# Mutating a minibinder against phosphoribosyl-AMP cyclohydrolase

The binder covers a surface of *Burkholderia lata* phosphoribosyl-AMP cyclohydrolase made mostly of loops, with a few strand residues among them. This surface takes in an arginine-rich stretch, an acidic loop, a patch of tryptophan, histidine and cysteine, and the C-terminal tail.

Target sequence: MNTETNALPAWLDKVRWDDNGLVPVIAQEASTNDVLMFAWMNREALAKTIETQRAVYYSRSRKRLWFKGEESGHVQHVHEVRLDCDEDVVLLKVEQVSGIACHTGRHSCFFQKFEGTVDNGDWVAVEPVLKDPEHIYK

The starting design is a helical minibinder of 70 residues: GNMSAAEKERLIEKAMELKRDFEELKEDGTVDKHEFMHEIMDLIEVADYFPDDDELKELLYAVREAIKNN

Folding the sequences together gives this model.
Amino acid sequence: MNTETNALPAWLDKVRWDDNGLVPVIAQEASTNDVLMFAWMNREALAKTIETQRAVYYSRSRKRLWFKGEESGHVQHVHEVRLDCDEDVVLLKVEQVSGIACHTGRHSCFFQKFEGTVDNGDWVAVEPVLKDPEHIYK
Amino acid sequence: GNMSAAEKERLIEKAMELKRDFEELKEDGTVDKHEFMHEIMDLIEVADYFPDDDELKELLYAVREAIKNN
Repeated sequence: MNTETNALPAWLDKVRWDDNGLVPVIAQEASTNDVLMFAWMNREALAKTIETQRAVYYSRSRKRLWFKGEESGHVQHVHEVRLDCDEDVVLLKVEQVSGIACHTGRHSCFFQKFEGTVDNGDWVAVEPVLKDPEHIYK
Repeated sequence: GNMSAAEKERLIEKAMELKRDFEELKEDGTVDKHEFMHEIMDLIEVADYFPDDDELKELLYAVREAIKNN
């Protein structure tokens, strides 16, 4: 538990934080290795993630911690936290409560697949909507 | 289950904060819409547990539509 002075642990210095004090984060489903989403952390977010064993990100727009799913209970329980070989990307192995990580009602935010050629291609949705955000109350 | 008046007010406050933050940041061109969509859907999912509160749902979806379409 950090004190009110916010003295953060030294192991955080292993991470190669960018010029804005952030690191990119990949969230991966522990049971399947499906990539669920991409987000960012600052030092406090990473420390809070370890402390709580739930995914805590940093909102670049709002400049504050983002506790994924805290209101609905659809949190991401963290099984592992890994650092890539250049120490500038974090990988979270998580259990996504509900199985739906994307605001579109899909399992993954990476649901659009490029199909075709460089001259004649398009992005095609290849993941189903599991819970339709437009019909939650119909 | 009915949502308490205090919980309803808290959700409304969070939704209005999201809307206000989005409008300010969109004007400056610094908004990450994706993050806002995640946060508003988290609130909407709470409202799923209280299906009889049509006014709460209408407010939350109005915020979602404002973010989604702008």

All structures and outcomes here are computed predictions rather than measurements, and real binding may differ.

## The middle helix and its surroundings

Round 1 mutates the binder by Glu45→Trp, and predicted affinity rises. In helix 2, the glutamate lies against the target's His74 and hydrogen-bonds to it. Tryptophan gives up that bond but stays against His74 and also reaches the target's Ser72, Gly105, Lys131, Pro133 and Ile136. The broad ring probably helps by filling space between the loops and the tail. Trp45 is carried forward.

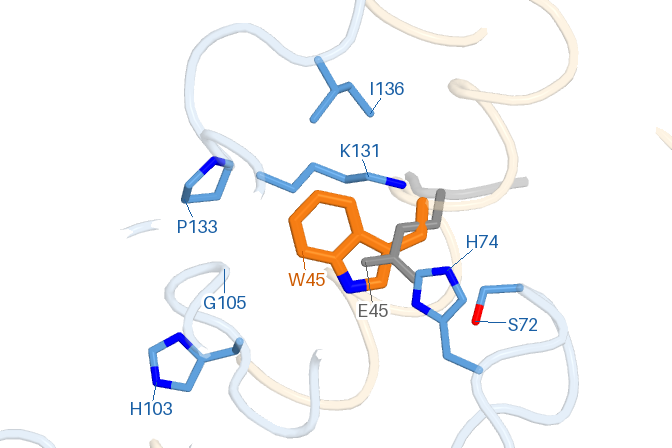
Glu45→Trp, with the old side chain in gray, the new one in orange and target residues, including His74, Lys131 and Pro133, in blue. These views use one predicted model apiece and draw its polar contacts as dashes; the discussion ignores those that don't recur across predictions.

Round 2, Leu18→Ile/Asp48→Arg, scores below the best design so far and is dropped. In helix 1, Leu18 rests against the target's Arg62, which isoleucine only grazes. In helix 2, Asp48 forms a salt bridge with the target's Lys131, whereas arginine puts a like charge beside it. Either looser packing or repulsion could account for the loss.

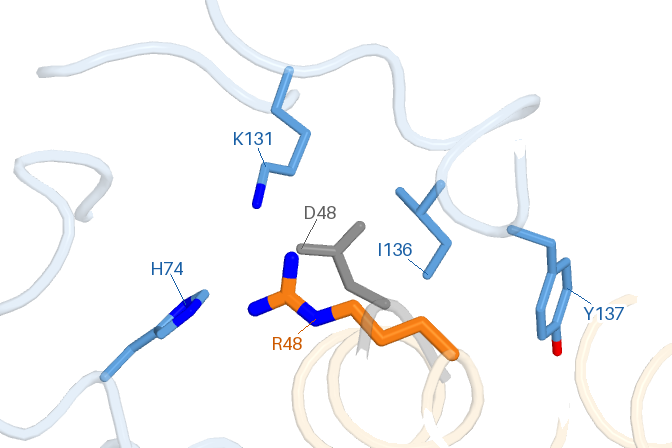
Asp48→Arg with the target's His74, Lys131, Ile136 and Tyr137.

His34→Phe/His38→Gln, in round 3, makes a better predicted binder. Near the start of helix 2, His34 hardly reaches the target's His103 and Cys109, while phenylalanine settles against both and against the target's Met37 and Trp66. Gln38 keeps the histidine's contacts with the target's Trp66, Cys102 and His103, and trades a hydrogen bond to the target's Lys68 for bonds to the backbone of Ala101 and His103. Better nonpolar packing and backbone bonding are both plausible causes, and the round does not separate them. Both mutations are kept.

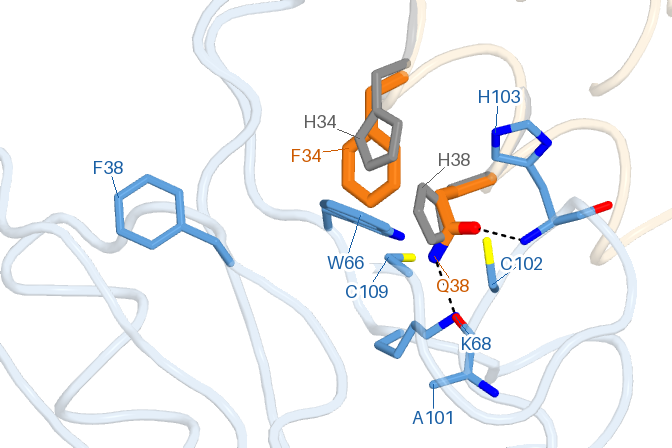
His34→Phe/His38→Gln with target residues including Trp66, Ala101, His103 and Cys109.

In round 4, Leu25→Thr/Gln38→Tyr/Glu39→Ala/Asp42→Leu comes out far behind in the prediction and is discarded. Beforehand, the binder's Leu25 touches the target's Ser61, Gln38 bonds to the target backbone, and Glu39 pairs with the target's Arg62. The binder's Asp42 hydrogen-bonds to the target's Ser72 and to the backbone of Glu71 and Ser72, which leucine's side chain cannot do. The mutant cannot be placed reliably, so its contacts are unknown and lost polar anchoring is only a possible cause.

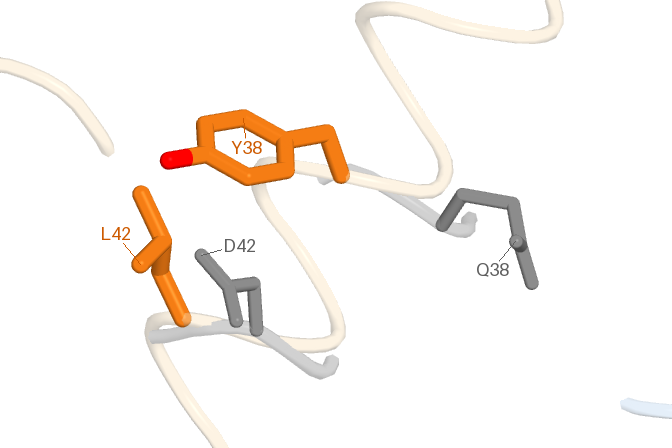
Gln38→Tyr/Asp42→Leu, with the old binder laid onto the new pose and no target residue near enough to draw.

Round 5 tries Glu39→Gln, and predicted affinity is essentially unchanged. The salt bridge to the target's Arg62 becomes a hydrogen bond, and contact with the target's Trp66 persists. A neutral polar group of similar size thus appears to serve as well as the charge. Glu39 stays.

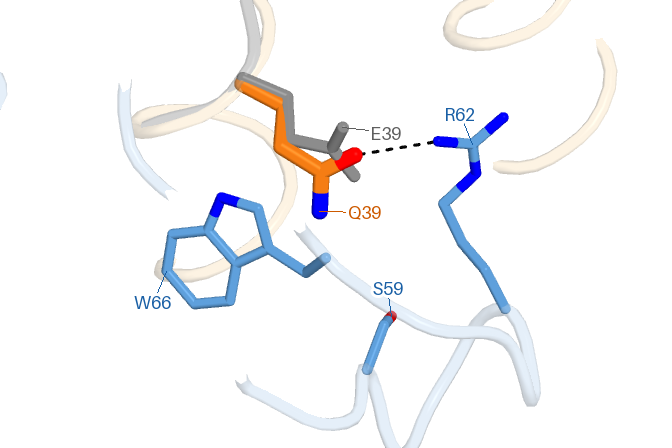
Glu39→Gln with the target's Ser59, Arg62 and Trp66.

With Glu35→Trp/Phe36→Tyr/Asp42→His/Phe50→Ile in round 6, predicted affinity falls sharply. The binder's Glu35 hydrogen-bonds to the target's Ser59 and the backbone of Arg60 and Ser61. Its Phe36 leans on the target's Arg62, while Phe50, in a binder loop, has no lasting contact. Bulky rings at binder positions 35 and 42 may disrupt closely fitted hydrogen bonds, but the new complex is too uncertain to show this. None of the mutations is retained.

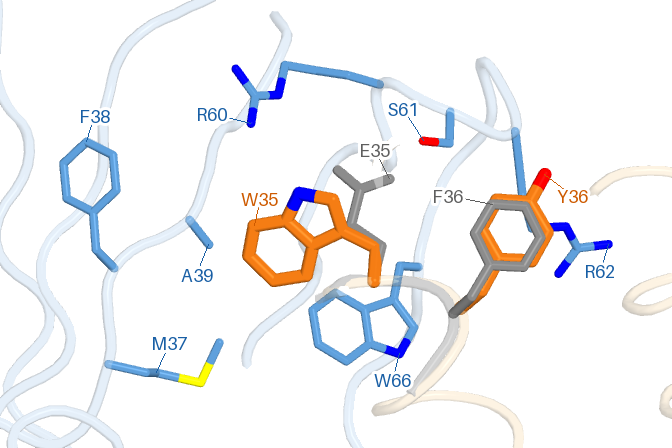
Glu35→Trp/Phe36→Tyr with target residues including Arg60, Ser61, Arg62 and Trp66.

Round 7, Gln38→Tyr/Asp42→Lys/Val46→Gln/Tyr61→His, yields a far poorer predicted binder and is set aside. Besides replacing the binder's hydrogen-bonding Gln38 and Asp42, it alters Val46, which lies against the target's Glu71 and Ser72, and Tyr61 in helix 3, which bonds to the backbone of the target's Pro133. Again no dependable binding arrangement emerges. Rounds 4, 6 and 7 all remove Asp42, which suggests that it matters, although none changes it alone.

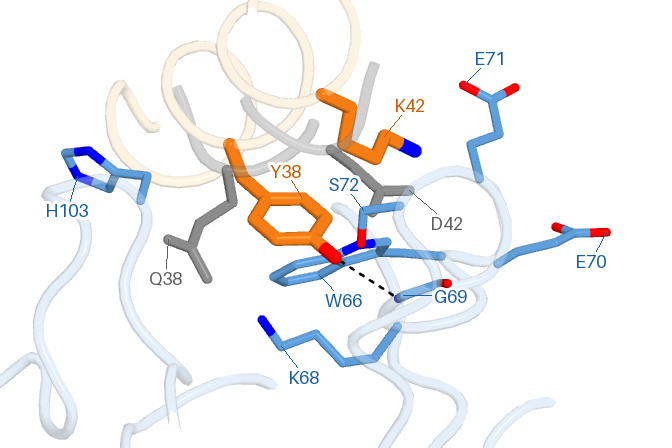
Gln38→Tyr/Asp42→Lys with target residues including Trp66, Glu71, Ser72 and His103.

## The target's tail and acidic loop

Round 8 introduces Lys57→Leu, which scores level with the best design so far. In helix 3, lysine contacts the target's Ile136, whereas leucine meets the neighbouring Tyr137. One nonpolar contact with the tail seems to substitute for another, and the mutation is not adopted in this round.

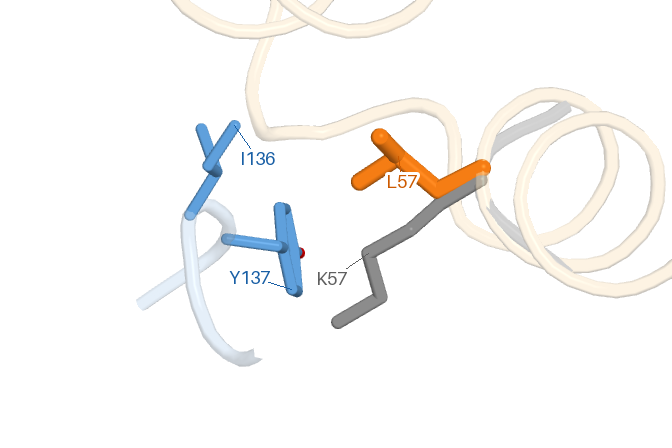
Lys57→Leu with the target's Ile136 and Tyr137.

Met41→Gln, in round 9, comes out slightly behind in the prediction. Both helix 2 side chains touch the target's His103 and Pro133, and glutamine adds a hydrogen bond to the Pro133 backbone. Nearby, the binder's Trp45 loses contact with the target's Ser72 and Pro133. The new bond may not quite repay the cost of taking a polar amide out of water. Met41 remains.

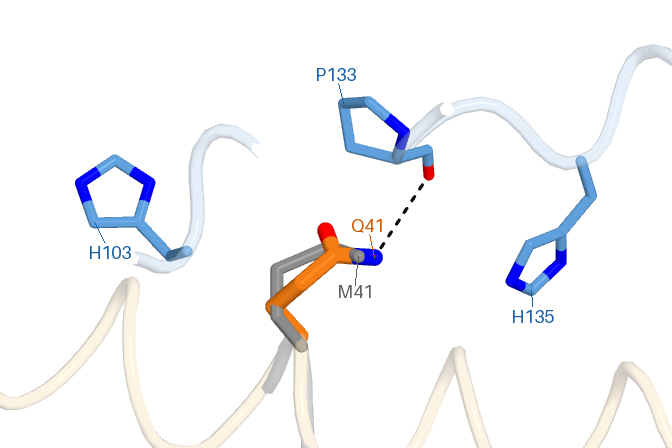
Met41→Gln with the target's His103, Pro133 and His135.

Round 10 combines Glu13→Arg/Val46→Ala/Lys57→Leu/Glu58→Ala and scores slightly above the best design so far. Binder positions 13 and 58, in helices 1 and 3, have no persistent target contact before or after. The smaller Ala46 keeps the target's Glu71 but lets go of Ser72, and Leu57 again meets the target's Tyr137. The binder's Leu11 gains contact with Glu71, and its Trp45 shifts toward the target's Ile100 and His103. These contacts do not single out a cause for the small gain. All four mutations are carried forward.

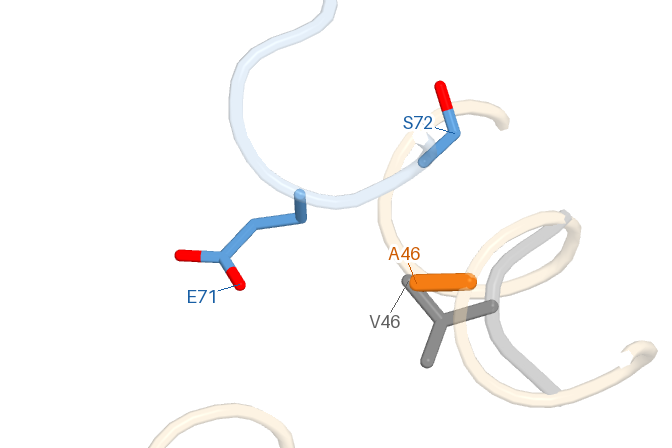
Val46→Ala with the target's Glu71 and Ser72.

In round 11, Arg64→Lys leaves predicted affinity about where it is. Either helix 3 residue forms a salt bridge with the target's Glu134, and lysine adds a hydrogen bond to the backbone of the target's Pro133. The two positive side chains appear interchangeable here, and Arg64 stays.

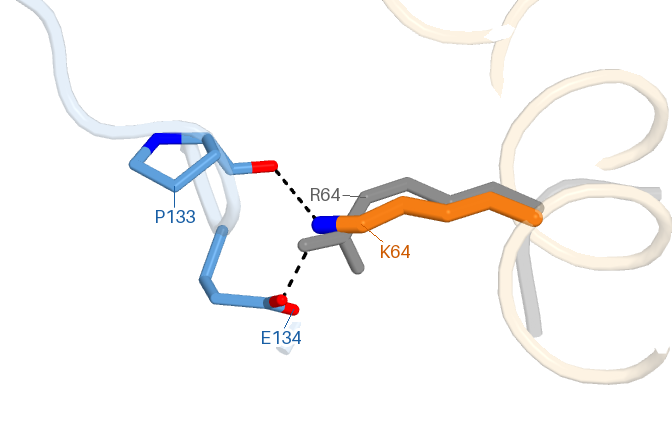
Arg64→Lys with the target's Pro133 and Glu134.

## Around the target's His103 and the interface rim

Round 12 makes the binder mutation Met37→Gln, with no appreciable change in the prediction. Both side chains lie against the target's His103 from helix 2, so this contact does not seem to require a nonpolar residue. New contacts between other binder residues and the target's Tyr137 and Lys138 bring no net benefit. The binder keeps its methionine.

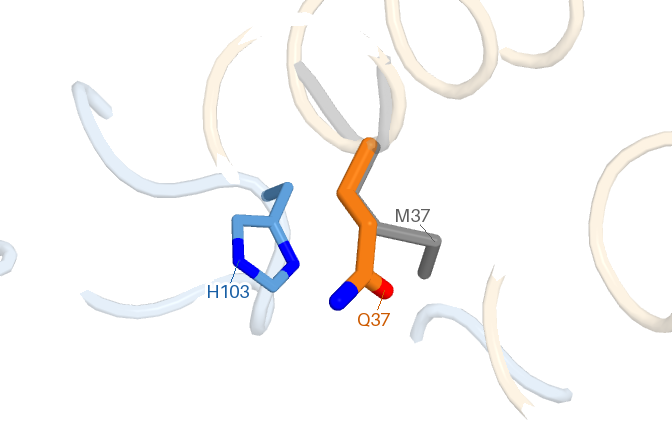
The binder's Met37→Gln with the target's His103.

Gln38→Met/Met41→Gln/Tyr49→Glu/Asp54→Glu, in round 13, scores about the same as the best design so far and is not kept. Met38 loses glutamine's backbone hydrogen bonds but extends to the target's Met37 and Lys68. Gln41 retains contact with the target's His103 and Pro133, and binder residue 49 only skims the target's Ser72 in either form. The binder's Asp54 scarcely reaches the tail, whereas Glu54 forms a salt bridge with the target's Lys138. Meanwhile the binder's Phe34 loses some packing, so gains and losses may cancel.

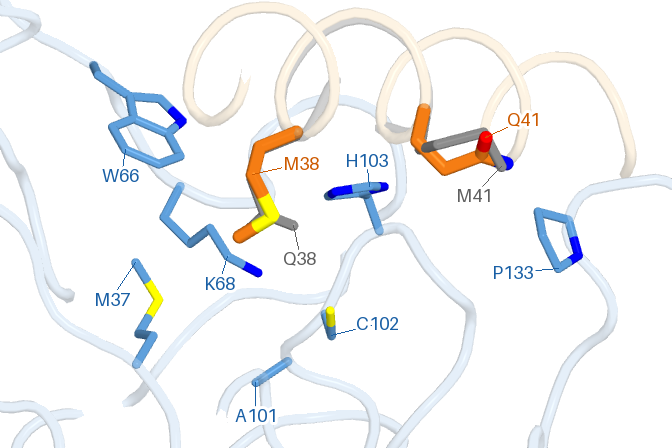
Gln38→Met/Met41→Gln with target residues including Met37, Trp66, His103 and Pro133.

Round 14 applies Leu18→Ile/Asp48→Arg to the best design so far, and predicted affinity holds steady. Ile18 again loosens contact with the target's Arg62. Arg48 again loses the salt bridge to the target's Lys131, but now hydrogen-bonds to the target backbone at Asp132 and His135. This may explain why a pair that is costly in round 2 is neutral on a different background. Neither mutation is adopted.

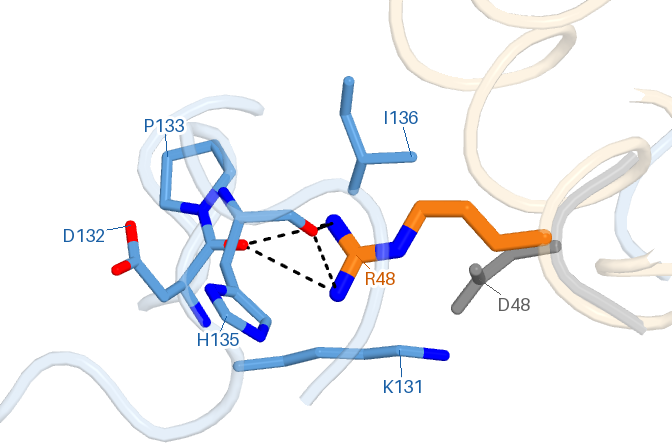
Asp48→Arg with target residues including Lys131, Asp132 and His135.

Round 15, Gln38→Met/Tyr49→Glu, comes out even in the prediction and is not retained. Met38 once more exchanges backbone hydrogen bonds for added contact with the target's Met37 and Lys68, while Glu49 loses the tyrosine's marginal contact with the target's Ser72. Wider packing by a flexible side chain plausibly compensates for the lost bonds.

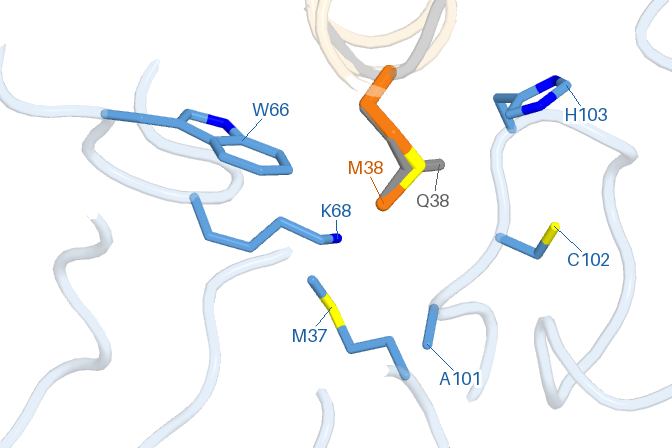
Gln38→Met with target residues including Met37, Trp66, Lys68 and His103.

## The interface as a whole

The best design overall comes from round 10 and is a far better predicted binder than the start. It carries Glu13→Arg/His34→Phe/His38→Gln/Glu45→Trp/Val46→Ala/Lys57→Leu/Glu58→Ala.

Final sequence: GNMSAAEKERLIRKAMELKRDFEELKEDGTVDKFEFMQEIMDLIWAADYFPDDDELLALLYAVREAIKNN

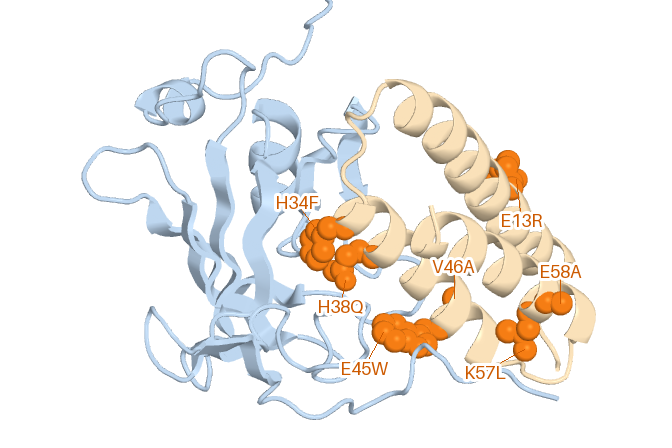
The whole final complex, with the target in pale blue, the binder in pale orange and side chains that differ from the start as orange spheres.

The predictions favor an interface carried by binder helix 2. The clearest preference is for tryptophan at position 45, between the target's His74 and its tail. Phenylalanine at 34 and glutamine at 38 are favored as a pair against the target's Trp66 and His103. Flexible methionine also appears acceptable at 38, and is slightly preferred to glutamine at 41.

Around this packing, the favored designs keep the binder's Glu35 and Asp42 hydrogen-bonded to target loops. They accept glutamate or glutamine at 39 facing the target's Arg62, and either arginine or lysine at 64 facing its Glu134. Arginine at 48, tested only alongside Ile18, offers no predicted gain. Above all, the predictions favor avoiding combined changes that replace Asp42 and put a bulky aromatic at 35 or 38, although the share of each mutation in those losses is unresolved.